Changes to an antibody Fv modelled against a DUF3820 family protein from Bacteroidota

Target sequence: MDFDPREQLLKLAHAKMPFGKYEGRFLVDLPEYYVIWLKNNRLPQGLLGRQILEVYELKLNGMESILRELRSRYRKP

Starting Fv, numbered sequentially along each chain: VH: EVQLVESGGGLVKPGGSLKLSCAASGFSISNRWMSWVRQSPEKRLEWVAEVDPGGGDKYYPDTLTGRFTISRDNAKNTLYLEMTSLRSEDTAMYYCASQFLILYYWGQGTLVTVSA VL: DIVMTQSPSSLAVSVGEKVTMSCRSSQSLLSSDGEFNDLAWFQQKPGQSPKMLIYWADIRLSGVPDRFTGSGSGTDFTLTISSVQAEDLAVYYCKQSKSGNTFGGGTKLEIK

All structures and binding effects described here were computed, not measured.

The first step combined VL S31T and F36V in CDR-L1. S31 had grazed target R6, while F36 had rested against target R6, L10 and Y74. The pair was predicted to strengthen binding and became the running best. T31 still grazed R6, and V36 kept R6 and Y74 but lost L10; elsewhere, VL S62 slipped off target M63. A large ring seemed unnecessary at position 36, though neither change could be credited alone.

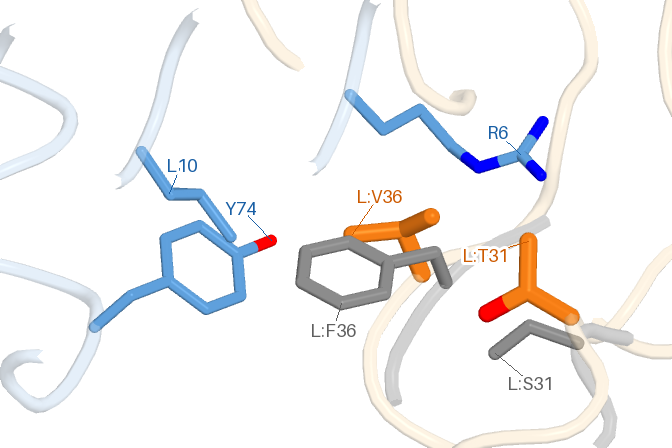
VL S31T and F36V near target R6, L10 and Y74, with old side chains gray, new ones orange and target residues blue. These views use one predicted model apiece and draw its polar contacts as dashes; a bond that most other predictions lack is treated as absent in the text.

VL Y55W enlarged a framework tyrosine that lay against target L70. The variant badly underperformed the running best in silico and was dropped. No reliable bound arrangement emerged, so the cause was uncertain, but the wider indole may not have fitted against this helix.

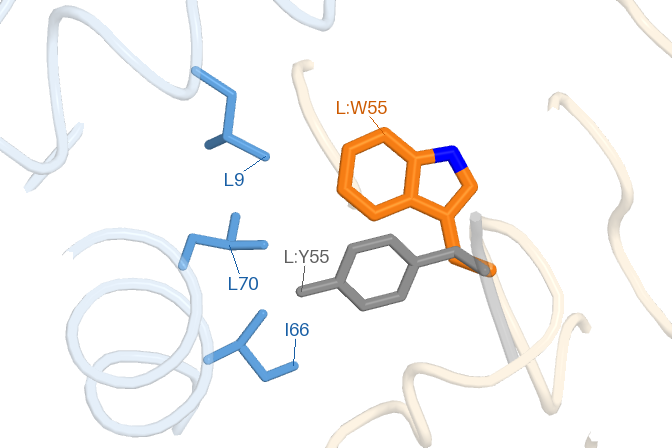
VL Y55W near target L9, I66 and L70.

Next, VL E35L replaced a CDR-L1 glutamate that only brushed target Y74. Predicted binding was essentially unchanged, and the running best stayed. L35 lightly touched target L10 and Y74, and VH W33 met target F3. Position 35 was probably too peripheral for the added hydrophobicity to matter.

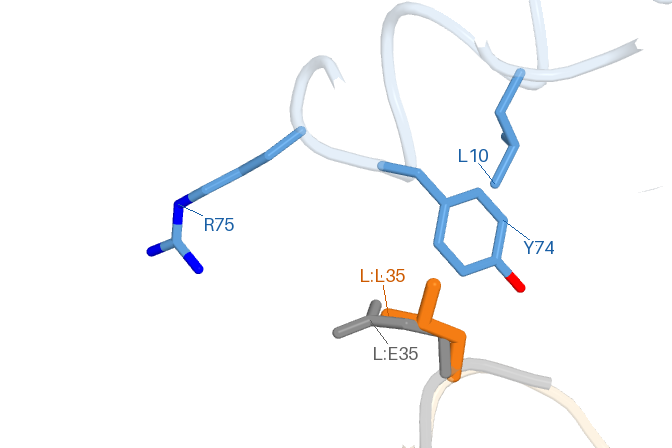
VL E35L near target L10, Y74 and R75.

VH F100Y and I102Y were tried together in CDR-H3, where F100 had lain across target E54, E57 and L58, and I102 against target L9. The result was far inferior by the score and was discarded. The complex could not be modelled with confidence. Extra bulk and hydroxyl groups may have suited the target's leucines poorly.

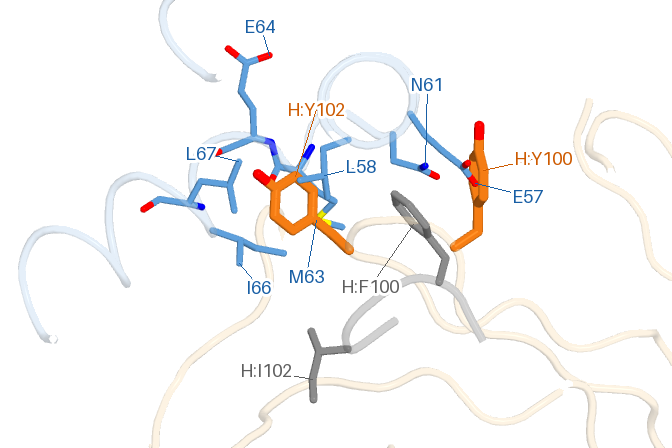
VH F100Y and I102Y laid onto the earlier design's pose, near target E57, L58, M63 and I66.

Another CDR-H3 step paired VH L101M with Y105R. L101 had contacted target L9, E54 and L58; Y105 had leaned on and hydrogen-bonded to target E57 and N61. Binding was predicted to weaken sharply, and neither change was kept. With no dependable pose, the loss could not be traced to either residue. Arginine could in principle pair with E57, but lacks the ring that tyrosine had laid on the helix.

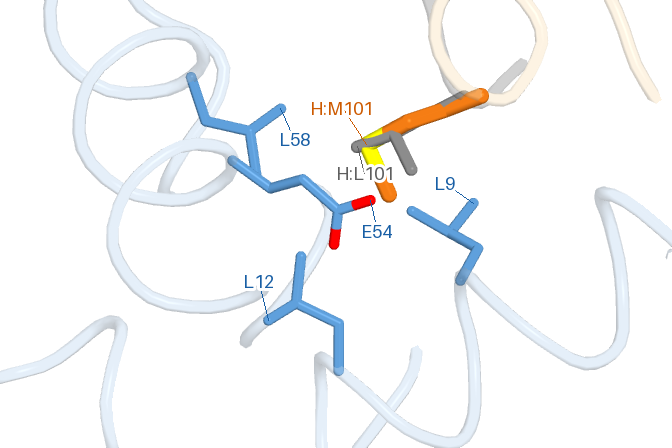
VH L101M near target L9, L12, E54 and L58.

VH R32W, VH F100K and VL E35Y followed. VH R32, in CDR-H1, had formed a salt bridge with target E57, VH F100 had covered target E54, E57 and L58, and VL E35 had skimmed target Y74. This variant underperformed heavily in silico and was set aside. Its placement was unresolved, although removing both a charge pair and an aromatic contact around E57 was a plausible cause.

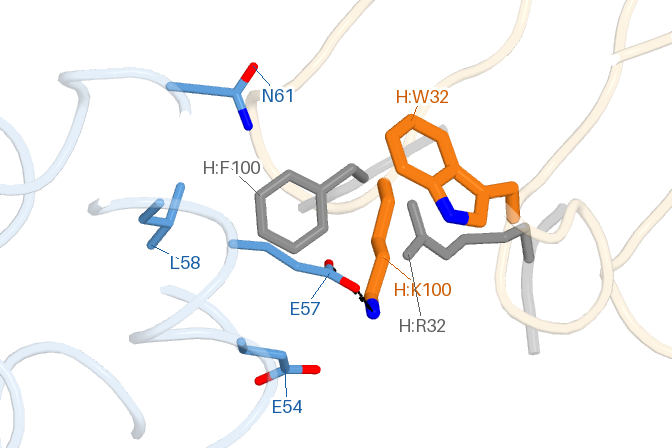
VH R32W and F100K near target E54, E57, L58 and N61.

VL K98I changed a CDR-L3 lysine that had no persistent contact with the target. By the score it was about level with the running best, which remained in place. The isoleucine made no lasting contact either, which likely explained the indifference.

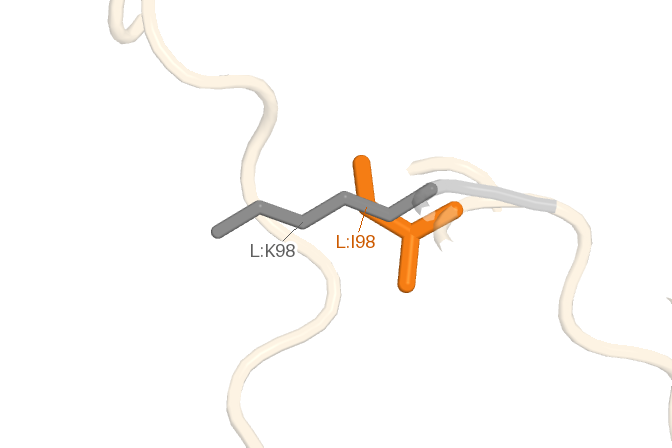
VL K98I, with no target residue close enough to be drawn.

In CDR-L2, VL I59L altered a residue resting on target R73. It was superior by the score and became the running best. L59 retained R73 and also reached target E69, one helical turn away. Moving the branch farther from the backbone may have let it lie better along the nonpolar stems of these charged residues.

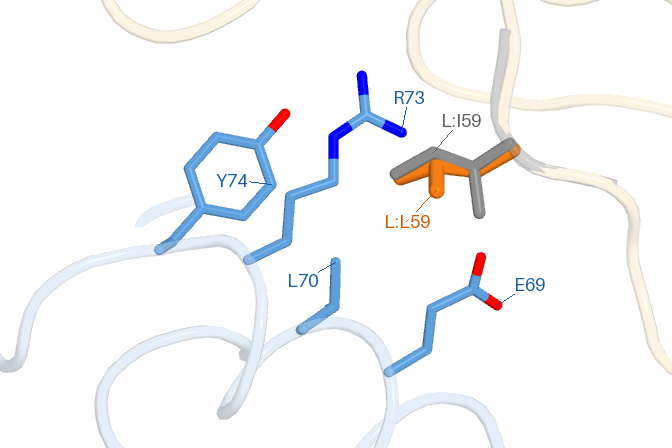
VL I59L near target E69, L70, R73 and Y74.

The next step brought together VH W33P, VL E35L and VL D38Y. In the running best, VH W33 in CDR-H1 touched target F3, while VL E35 and D38 in CDR-L1 formed salt bridges with target R75 and R6, respectively. The combination outperformed that design in silico, and all three changes were carried forward.

VH P33 stayed against F3, VL L35 made a backbone hydrogen bond with target Y74, and VL Y38 both packed against and hydrogen-bonded to target D4. VH E50 and D52 gained contact with F3, and VH Y59 with target M1, while VL T31 left R6. Better seating of the target's N-terminal loop may have outweighed the lost salt bridges. E35L alone had been neutral earlier, but the individual shares here remained unknown.

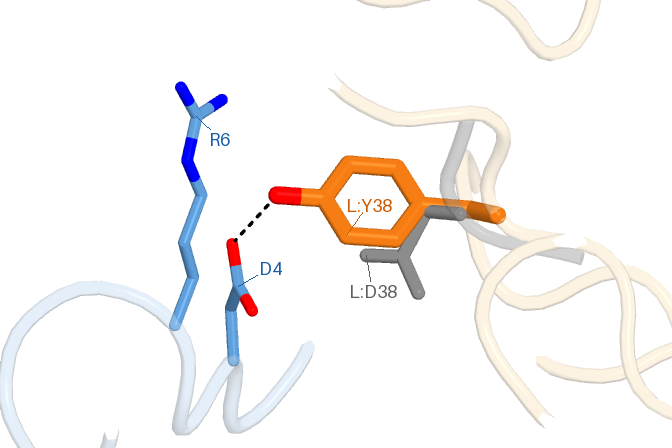
VL D38Y near target D4 and R6.

VH F100R and L103S then replaced the phenylalanine over target E54, E57 and L58 and the leucine against target M63. They were predicted to weaken binding greatly and were not retained. No convincing pose was found. Despite the nearby glutamates, this surface probably needed nonpolar cover more than a positive charge.

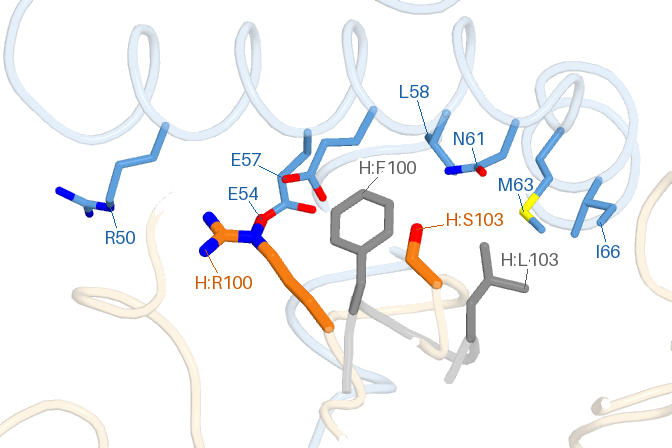
VH F100R and L103S near target E54, E57, L58 and M63.

VH F100H was combined with VL Y55L and S62N. Besides the VH F100 contacts with target E54, E57 and L58, this involved VL Y55 on target L70, and VL S62 in CDR-L2, which touched target M63 and hydrogen-bonded to target S65. The variant proved much inferior by the score and was rejected.

VH H100 hydrogen-bonded to E54 but lost E57 and L58, and VL L55 held no stable contact. VL N62 bonded to the backbone of target G62 and touched G62, M63 and I66. VH I102 gained target L58, M63 and I66, while VH E50, D52 and Y59 lost target F3. The new polar contacts apparently did not repay the lost packing.

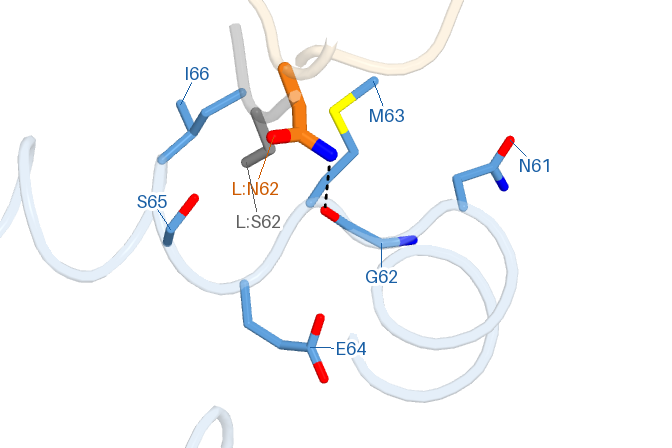
VL S62N near target G62, M63, S65 and I66.

VH Y59H and VL G100R came next. The CDR-H2 tyrosine had rested on target M1 and F3, and the CDR-L3 glycine had barely reached target D2. Predicted binding hardly moved, so the running best was unchanged. VH H59 touched M1 and hydrogen-bonded to its backbone but lost F3, perhaps an even trade. VL R100 only brushed D2, with no salt bridge.

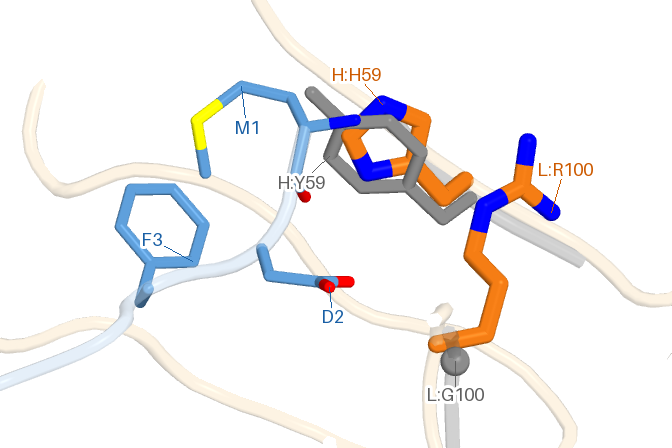
VH Y59H and VL G100R near target M1, D2 and F3.

VL D33S replaced a CDR-L1 aspartate that formed a salt bridge with target R6. A large weakening of binding was predicted, and the aspartate was kept. S33 had no steady partner. Although VL Y38 now touched R6, VH E50 and D52 lost target F3, and VH Y59 lost target M1. With VL D38 already replaced, D33 may have been the remaining charged anchor for R6, also steadying the neighbouring loop.

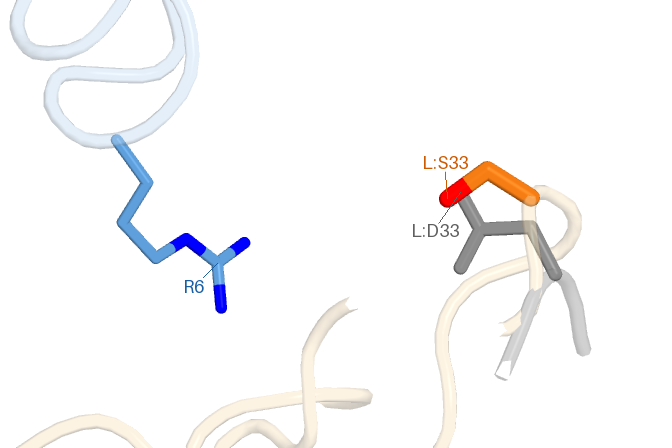
VL D33S near target R6.

VH L101I swapped in an isomer of the leucine lying among target Q8, L9, E54 and L58. It underperformed by a wide margin in silico and was dropped. I101 kept all but Q8, a small difference that did not fully explain the result. Branching next to the backbone may have disturbed a close fit between the target helices.

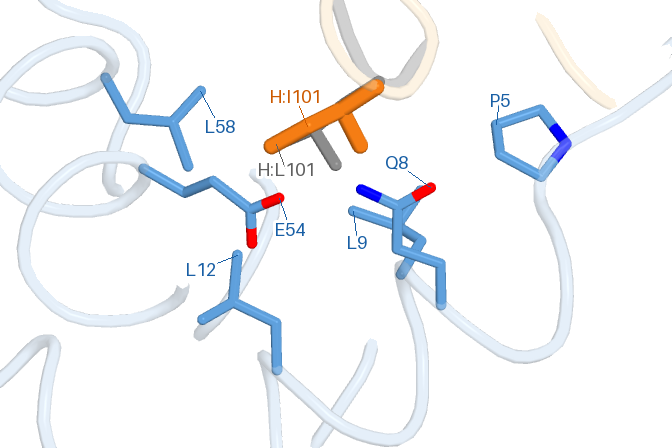
VH L101I near target Q8, L9, E54 and L58.

VH F100Y, on its own, added a hydroxyl to the ring over target E54, E57 and L58. The change was far inferior by the score and was not adopted. Y100 hydrogen-bonded to target Q8 and E54 but left E57 and L58. Around it, VH L101 lost L58, VH L103 moved from target M63 to E57, VH I102 gained L58 and target I66, and VH Q99 lost its hydrogen bond to the target F3 backbone. Satisfying the hydroxyl seemed to displace CDR-H3, consistent with the poor showing of every variant bearing a more polar residue here.

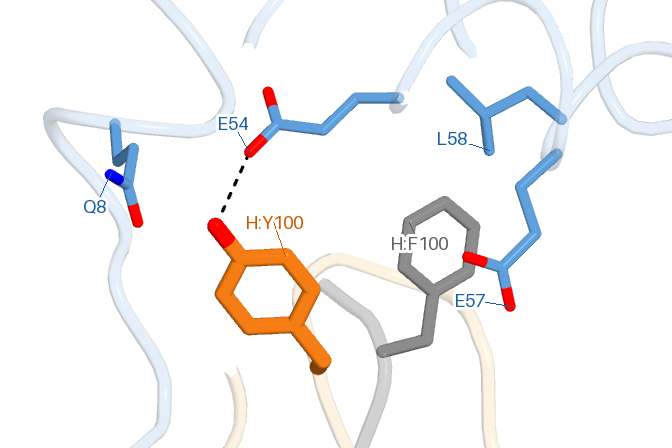
VH F100Y near target Q8, E54, E57 and L58.

VH L101Y and Y105L exchanged the residue types at two CDR-H3 sites. L101 had contacted target Q8, L9, E54 and L58, and Y105 had packed and hydrogen-bonded at target E57 and N61. The pair was predicted to weaken binding markedly and was discarded. Y101 retained only L9, and L105 made no regular contact. VH F100 traded E54 for target M63, VH Y59 lost target F3, and VL L61 lost M63. Tyrosine probably fitted the leucine's site poorly, while leucine could not supply the side-chain hydrogen bonds, but the effects were not separated.

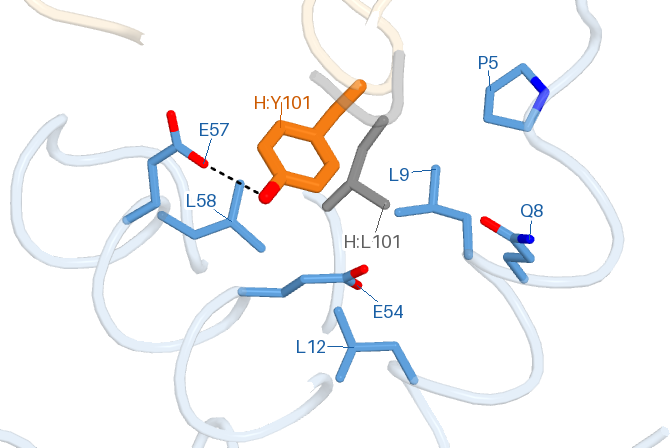
VH L101Y near target Q8, L9, E54 and L58.

The best design overall carried VH W33P with VL S31T, E35L, F36V, D38Y and I59L. It far outperformed the starting Fv in silico, and its interface was modelled with confidence.

Final sequences: VH: EVQLVESGGGLVKPGGSLKLSCAASGFSISNRPMSWVRQSPEKRLEWVAEVDPGGGDKYYPDTLTGRFTISRDNAKNTLYLEMTSLRSEDTAMYYCASQFLILYYWGQGTLVTVSA VL: DIVMTQSPSSLAVSVGEKVTMSCRSSQSLLTSDGLVNYLAWFQQKPGQSPKMLIYWADLRLSGVPDRFTGSGSGTDFTLTISSVQAEDLAVYYCKQSKSGNTFGGGTKLEIK

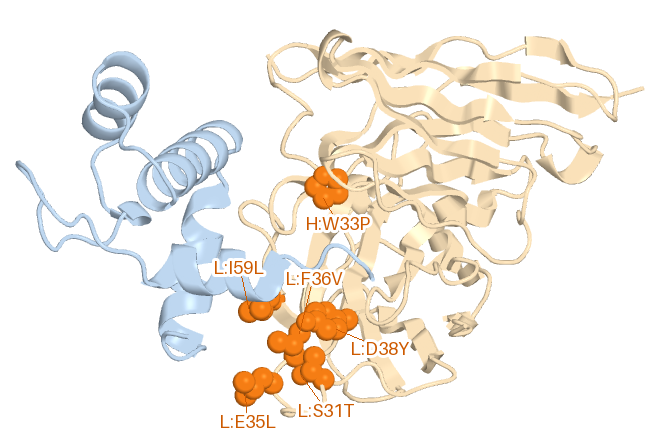
The whole final complex, with the target pale blue, the binder pale orange and side chains differing from the start as orange spheres.

For this target, the predictions favored a closely fitted nonpolar CDR-H3: phenylalanine at VH 100 and leucine at VH 101 around target L58, with VH I102 on target L9 and VH L103 on target M63. Target E57 was held by VH R32 and Y105, although these were changed only in combinations. On VL, they favored aspartate at 33 for target R6, tyrosine at 55 against target L70, and leucine at 59 along target E69 and R73. The untested VL W56 spanned target R6, L9, L10, L70 and Y74, and VL D58, also untested, paired with R73. VH P33 and VL Y38, introduced together, met target F3 and D4.

The predictions argued against polar or charged groups at VH 100, a different shape at VH 101, tryptophan at VL 55 and removal of the charge at VL 33. Changes at peripheral sites such as VL 98 and 100 brought little, and new hydrogen bonds were not expected to help when they displaced the central packing.